The antibody covers a largely helical surface of a DUF4406 domain-containing protein from an unclassified Flavobacterium, where exposed leucines and a methionine lie among glutamines and charged side chains.

Target sequence: MPSKVYIIGSTNDAMSLHTQQRFLKAQKQLELLNLKVFNPLNSFLLYRESKEKAVRCNLHGLLDSNAVYVLKDAMTSGMKDQAELILAMKMNLLIMHEF

Starting antibody Fv: VH: QVQLTESGPGLVAPSQSLSITCTVSGFSLKYYLIHWVRQPPGKGLEWLVVIFLRGFISYNSALKSRLSISKDNSKSQVFLKMNSLQTDDTAMYYCARESPFEYWGQGTTLTVSS VL: DIELTQSPATLSVTPGDSVSLSCRASQSVNKFLHWYQQKSHESPRLLIKYAKTLESGIPSRFSGSGSGTDFTLSINSVETEDFGMYFCQQGLNRLVTFGGGTKLEIK

Predicted complex (target, then binder):
Amino acid sequence: MPSKVYIIGSTNDAMSLHTQQRFLKAQKQLELLNLKVFNPLNSFLLYRESKEKAVRCNLHGLLDSNAVYVLKDAMTSGMKDQAELILAMKMNLLIMHEF
Amino acid sequence: QVQLTESGPGLVAPSQSLSITCTVSGFSLKYYLIHWVRQPPGKGLEWLVVIFLRGFISYNSALKSRLSISKDNSKSQVFLKMNSLQTDDTAMYYCARESPFEYWGQGTTLTVSS
Amino acid sequence: DIELTQSPATLSVTPGDSVSLSCRASQSVNKFLHWYQQKSHESPRLLIKYAKTLESGIPSRFSGSGSGTDFTLSINSVETEDFGMYFCQQGLNRLVTFGGGTKLEIK
């Protein structure tokens, strides 16, 4: 049913090894289910010199998605994850949660 | 099983370049970060570099000017190059998967000597 | 750069003794501190991850404690196979550092 999934989780430390590994684990699990994945950390890797461009890229990725996959740390990470989840609900996207 | 194997030239003259290959099996380089770590004889571990997705690279700042790293996901290989070798670059060179490093290669010895 | 200082440099003990190895970080690494054992001519072996979590297959006589800047690896009743080098490693951000190591040797 969903063809493209946006991962929602903390990006406060996007360049940290731990954060990169958490999103890669999620991406692997979703791609093993033959889902297309938008990993928002790639935008921060691509636009290291412009946070604004990375955020714009991530918003486009979310708007193109049919579903979101919510990591366990999303609800404790701050306003960005809450805003993305609210937008996903307003867009009537499928919401999947990390166990 | 997860396995990492380093291969390199063994002996190199000063001022030349090192090229070492890490070949992995049992997992895809698409989803895992690979690091390089070296250990001079009788000394401690020195972290060198990690390659991220999309080709972003984080370097040991003291060695950044001499290091380059790349990977080929389809060949399951990661490549380390170090230029302008000196005798104090003599060490065992390891590749390792993700921090904390649960999986290490056996290492390959580099000796820099005239 | 985050520096890790391990102490002591060498511990000489008799099998059966209990020991503690110290690792101090120059700034907080939160829980992102890991411990390794290395025996002669071998690759390092992960013992403890995230300060306190015992790696699968590691004997329960090993334990880790601490957070922030001060960390301890404890070995309850040292066995003969435990002699060797011990390293701490931080991975808080995108850079990795190792401590200088502690040699655990037979008295």

All structures and outcomes here are computed, and none has been confirmed by experiment. Binder residues carry H: for the heavy chain or L: for the light chain, and target residues have no prefix. Numbering is sequential along each chain and follows no antibody scheme.

Initially, CDR-H1 meets Gln27, Lys28 and Glu31, while CDR-H2 covers a patch including Met15, Leu17, Leu24 and Leu45. CDR-H3 contacts Gln21, and the light chain reaches Leu17 and His18. Each mutant is built from and compared with the best design so far, called the template.

## Mutant 1: H:31 and L:93

Introducing H:Tyr31 to Asn and L:Asn93 to Gly greatly lowers predicted affinity. In the template, the tyrosine rests against Gln27 and Lys28 and hydrogen-bonds to Glu31, while L:Asn93 bonds to Leu17 backbone to backbone. The mutant cannot be placed reliably, so its contacts are unknown. Asparagine may be too short to replace the ring, and glycine may loosen CDR-L3.

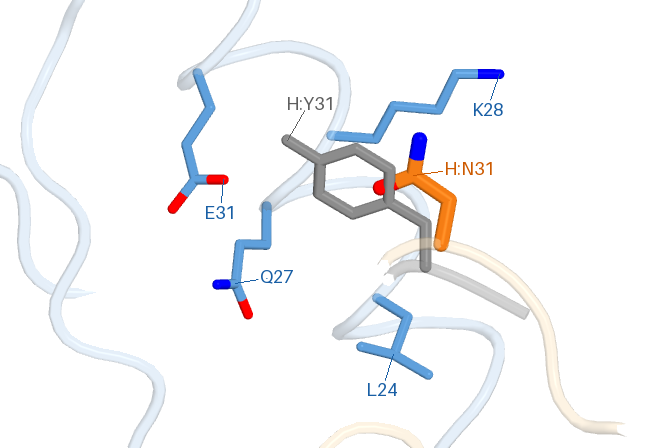
H:Tyr31 to Asn, overlaid on the template pose, with the old side chain gray, the new one orange, and target residues Leu24, Gln27, Lys28 and Glu31 blue. The close-ups each come from a single predicted structure, whose polar contacts are dashed; only those that persist from model to model count as bonds in the text.

## Mutant 2: L:32

Following L:Phe32 to Gln, the antibody is predicted to bind more weakly. The CDR-L1 phenylalanine lies against His18, which glutamine only grazes. A flat aromatic ring probably suits the histidine better than a flexible amide does.

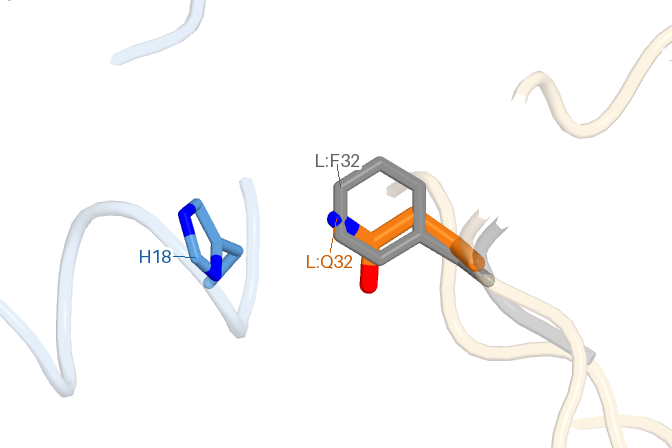
L:Phe32 to Gln beside His18.

## Mutant 3: H:56, L:91 and L:95

If you change H:Phe56 to Tyr, L:Gly91 to Ser and L:Leu95 to Thr, predicted binding goes up. Tyrosine keeps the ring's contacts with Met15, Leu45 and Arg48. Both CDR-L3 positions, previously without stable contacts, now brush Leu17. These small differences do not reveal which replacement helps. All three enter the template.

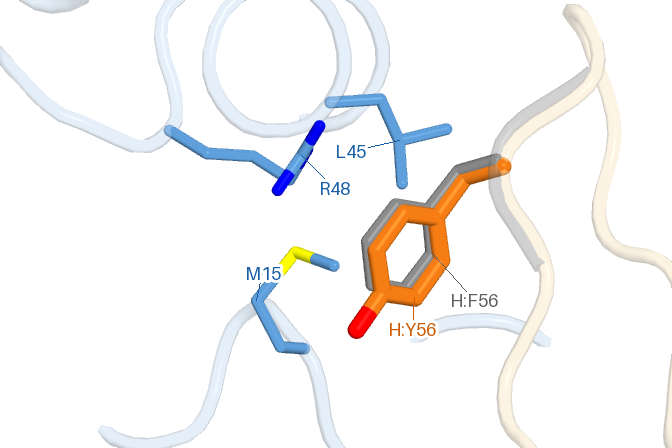
H:Phe56 to Tyr with Met15, Leu45 and Arg48.

## Mutant 4: H:32 and L:91

Introducing H:Tyr32 to Phe and L:Ser91 to Tyr is expected to lower binding sharply. The first removes the hydroxyl from a residue that hydrogen-bonds to Lys28, and the second puts a large ring where serine just reaches Leu17. No dependable pose emerges, so a lost bond and crowding remain conjectures.

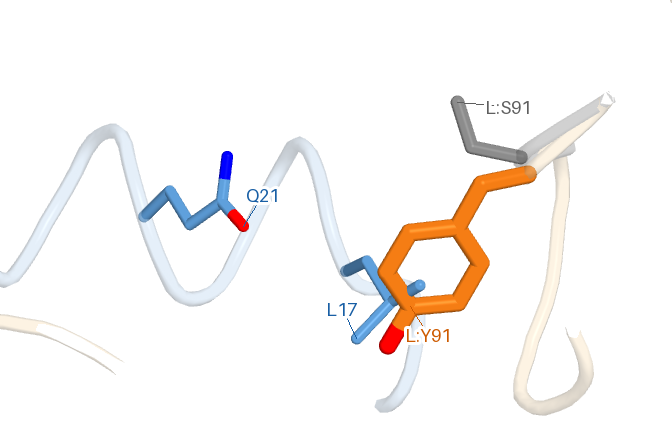
L:Ser91 to Tyr, overlaid on the template pose near Leu17 and Gln21.

## Mutant 5: H:31, H:33 and H:99

With H:Tyr31 to Gly, H:Leu33 to Met and H:Ser99 to Glu installed, the antibody is modelled as a far inferior binder. In the template, H:Tyr31 spans Gln27, Lys28 and Glu31, H:Leu33 touches Gln21 and Leu24, and H:Ser99 makes a backbone hydrogen bond to Gln21. The new pose is uncertain. Losing the tyrosine ring is a plausible cause, though either companion replacement could contribute.

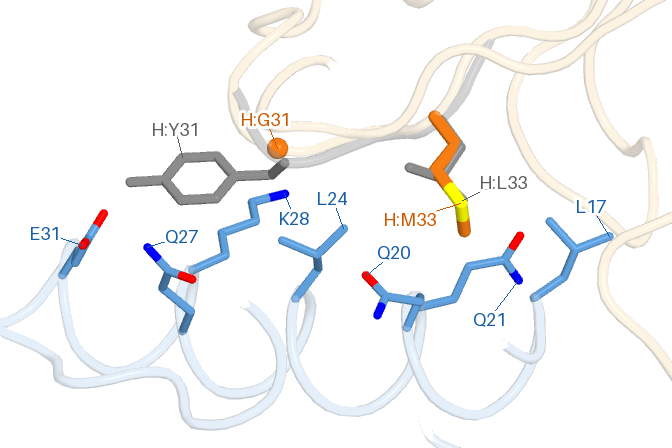
H:Tyr31 to Gly and H:Leu33 to Met, overlaid on the template pose near Gln21, Leu24, Gln27, Lys28 and Glu31.

## Mutant 6: H:50, H:98 and L:91

Introducing H:Val50 to Gln, H:Glu98 to Tyr and L:Ser91 to Thr lowers computed affinity. Glutamine gives up most of valine's contact with Leu17, although H:Tyr98 and L:Thr91 now press against it. Gln21 stays in touch with position H:98 and gains a hydrogen bond from L:Tyr50, but loses H:Leu33 and the bond with H:Ser99. The new contacts apparently fail to repay those displaced.

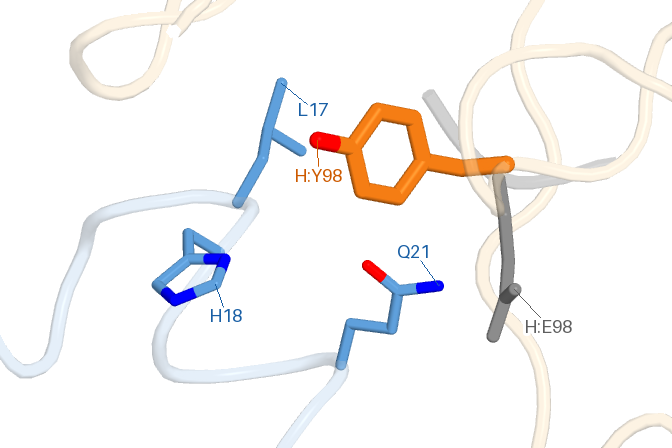
H:Glu98 to Tyr with Leu17, His18 and Gln21.

## Mutant 7: H:32

Following H:Tyr32 to Asp, modelled binding is weaker. The hydrogen bond to Lys28 disappears, and H:Val50 also parts from Leu17. Aspartate could in principle pair with the lysine, yet it makes no lasting target contact, probably because it lacks tyrosine's reach.

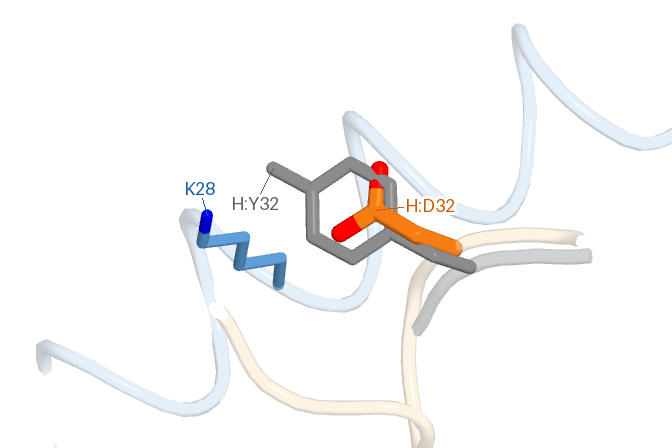
H:Tyr32 to Asp near Lys28.

## Mutant 8: L:94

If you change L:Arg94 to Lys, predicted binding stays about the same. Arginine in CDR-L3 leans on Met15, whereas lysine skims Met15, Ser16 and Leu17. Either long, positive side chain seems acceptable here. The template keeps arginine.

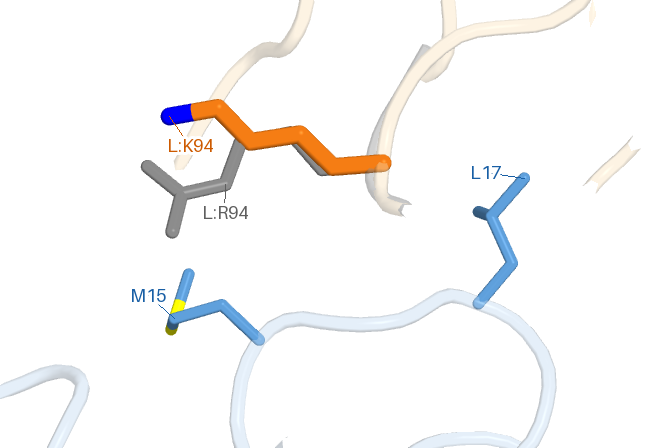
L:Arg94 to Lys with Met15 and Leu17.

## Mutant 9: L:32 and L:92

Introducing L:Phe32 to Arg and L:Leu92 to Met is expected to lower binding. Arginine keeps the His18 contact and adds a salt bridge to Asp13, while methionine, like leucine, only grazes Ser16. Elsewhere, L:Tyr50 gains His18 and H:Val50 loses Leu17. The contacts do not clearly explain the decline, although an exposed salt bridge often adds little because water competes for both charges.

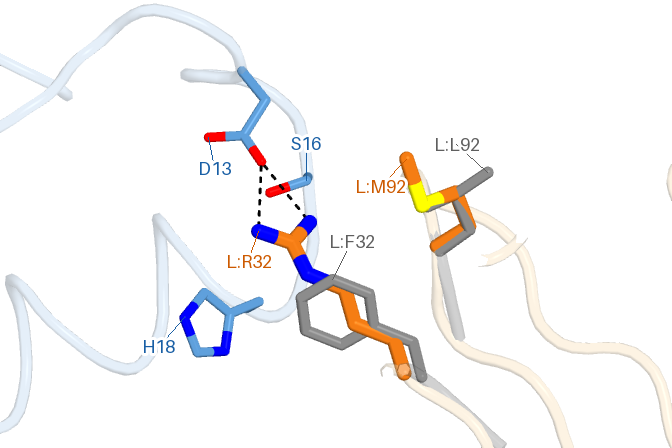
L:Phe32 to Arg and L:Leu92 to Met with Asp13, Ser16 and His18.

## Mutant 10: H:55 and H:98

With H:Gly55 to Asp and H:Glu98 to Asp installed, the antibody is predicted to be a superior binder. Position H:55 has no stable target contact before or after, and the shorter acid at H:98 still meets Gln21. However, H:Leu53 shifts from Leu24 to Leu41, Asn42 and Leu45, and H:Leu33 also leaves Leu24. The benefit may be indirect, through a reseating of CDR-H2, and cannot be assigned to either replacement alone. Both join the template.

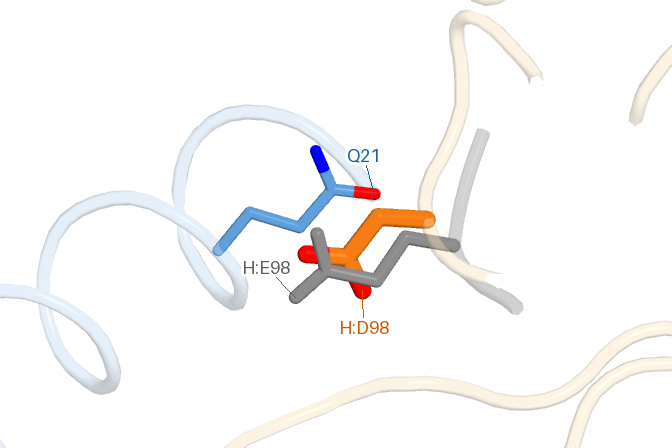
H:Glu98 to Asp beside Gln21.

## Mutant 11: H:52

Introducing H:Phe52 to Leu raises predicted affinity. The CDR-H2 ring touches Leu17 and Gln20, whereas leucine touches Met15 and Gln20. H:Leu53 loses Asn42, but H:Leu33 gains Gln20, H:Tyr56 hydrogen-bonds to the Leu45 backbone, and L:Arg94 forms a salt bridge with Asp13. The smaller hydrophobic side chain seems to let its neighbors settle against the target. This mutant becomes the template.

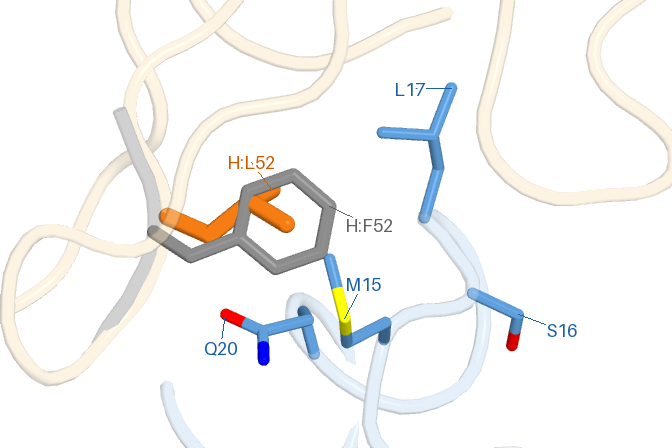
H:Phe52 to Leu with Met15, Ser16, Leu17 and Gln20.

## Mutant 12: H:32, H:99 and L:94

Following H:Tyr32 to Leu, H:Ser99 to Tyr and L:Arg94 to Tyr, the antibody is computed to bind much more weakly. H:Leu32 loses hold of Lys28, and L:Tyr94 keeps Met15 but forfeits the Asp13 salt bridge. H:Tyr99 preserves the backbone bond to Gln21 and adds contacts with Leu17 and His18. The lost polar interactions may outweigh this extra packing.

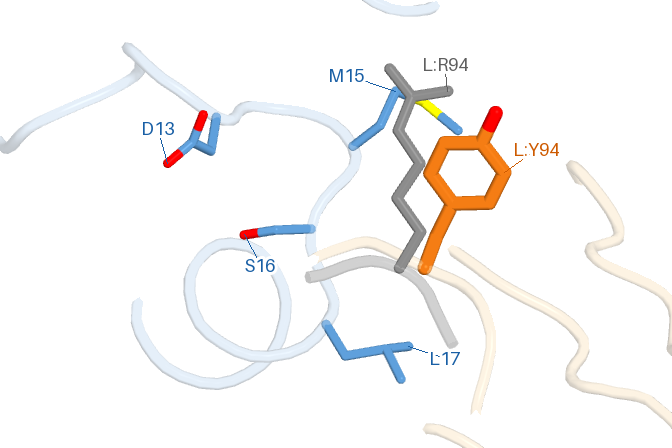
L:Arg94 to Tyr with Asp13, Met15, Ser16 and Leu17.

## Mutant 13: H:33, H:54 and H:56

If you change H:Leu33 to Phe, H:Arg54 to Asp and H:Tyr56 to Phe, modelled binding goes down. Aspartate abandons arginine's contacts with Asn42 and Leu45. H:Phe56 gains Leu17 and Gln20 but loses Arg48 and the bond to the Leu45 backbone. H:Phe33 also reaches Leu17, while H:His35 loses it and H:Leu52 moves to Leu24. Together, the replacements appear to disturb the fit of CDR-H2.

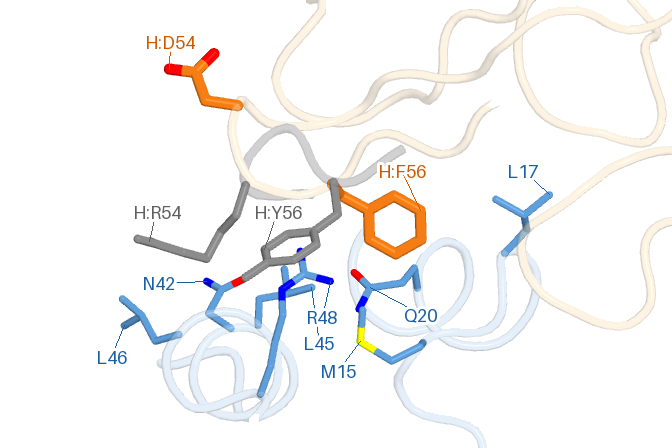
H:Tyr56 to Phe and H:Arg54 to Asp with Met15, Leu17, Gln20, Asn42, Leu45 and Arg48.

## Mutant 14: H:31, H:53 and L:32

Introducing H:Tyr31 to Leu, H:Leu53 to Ile and L:Phe32 to Trp is expected to lower binding greatly. H:Leu31 still lies on Gln27 and Lys28 but loses Glu31, including the hydrogen bond. Isoleucine keeps Leu41 and Leu45 and adds packing against Gln20 and Leu24, while tryptophan stays on His18. The Glu31 interaction is the clearest loss, though its cost is not isolated.

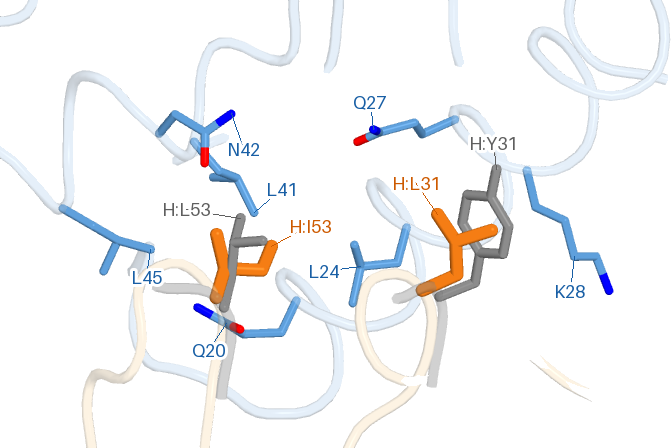
H:Leu53 to Ile and H:Tyr31 to Leu with Gln20, Leu24, Gln27, Lys28, Leu41 and Leu45.

## Mutant 15: H:54, H:57 and H:98

With H:Arg54 to Thr, H:Ile57 to Glu and H:Asp98 to Leu installed, the antibody is predicted to be a far inferior binder. Threonine keeps Asn42 but loses Leu45, glutamate drops isoleucine's faint contact with Met15, and leucine remains against Gln21. H:Tyr32, H:Leu33 and H:Leu52 each lose a packing contact. A shorter side chain at H:54 and a nonpolar one beside Gln21 could both be responsible.

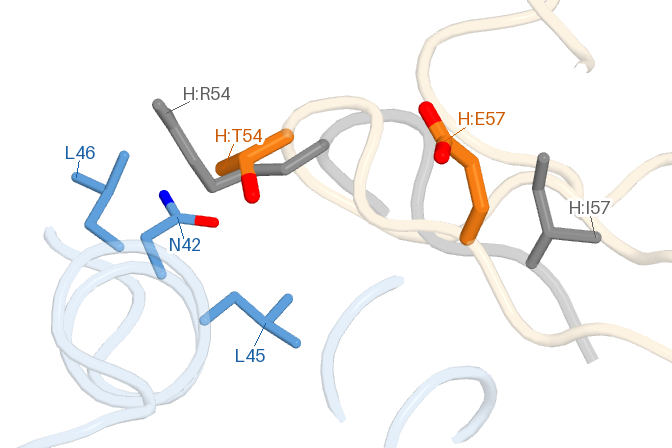
H:Arg54 to Thr and H:Ile57 to Glu with Asn42, Leu45 and Leu46.

## The resulting design

Mutant 11 is the best overall, with predicted binding far better than that of the starting antibody. It carries H:Phe52 to Leu, H:Gly55 to Asp, H:Phe56 to Tyr, H:Glu98 to Asp, L:Gly91 to Ser and L:Leu95 to Thr.

Final sequence: VH: QVQLTESGPGLVAPSQSLSITCTVSGFSLKYYLIHWVRQPPGKGLEWLVVILLRDYISYNSALKSRLSISKDNSKSQVFLKMNSLQTDDTAMYYCARDSPFEYWGQGTTLTVSS VL: DIELTQSPATLSVTPGDSVSLSCRASQSVNKFLHWYQQKSHESPRLLIKYAKTLESGIPSRFSGSGSGTDFTLSINSVETEDFGMYFCQQSLNRTVTFGGGTKLEIK

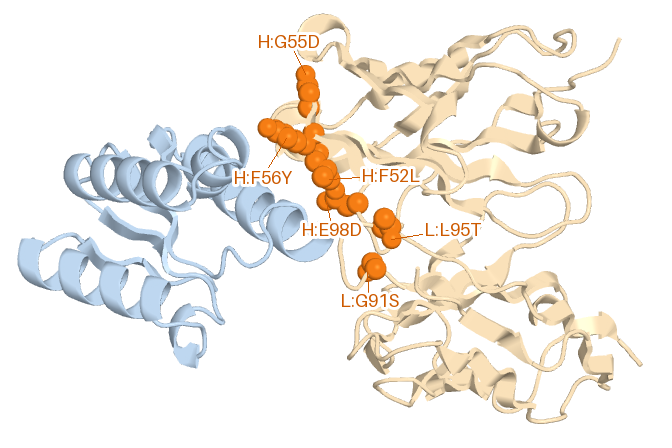
The final complex, with the target pale blue, the binder pale orange, and side chains that differ from the start as orange spheres.

## What the target wants

The predictions favor tyrosines at H:31 and H:32, whose rings and hydroxyls engage Gln27, Lys28 and Glu31 beside the salt bridge from H:Lys30. Over Met15, Gln20, Leu41 and Leu45, they favor leucines at H:52 and H:53, a long arginine at H:54 and tyrosine at H:56. Gln21 is best served by H:Leu33, a short acid at H:98 and the backbone bond with H:Ser99. Leu17 is held by H:His35 and the L:Asn93 backbone, with small polar residues at L:91 and L:95 nearby. His18 suits phenylalanine at L:32, and a long, positive side chain at L:94 suits the edge by Asp13 and Met15.

Single replacements directly support leucine over phenylalanine at H:52, tyrosine over aspartate at H:32, and phenylalanine over glutamine at L:32. The other preferences, including aspartate at H:55, rest on combined replacements or contacts alone. The predictions argue against removing the CDR-H1 tyrosines, shortening H:Arg54, or adding bulk around Leu17 and Gln21, even when the replacement creates new contacts.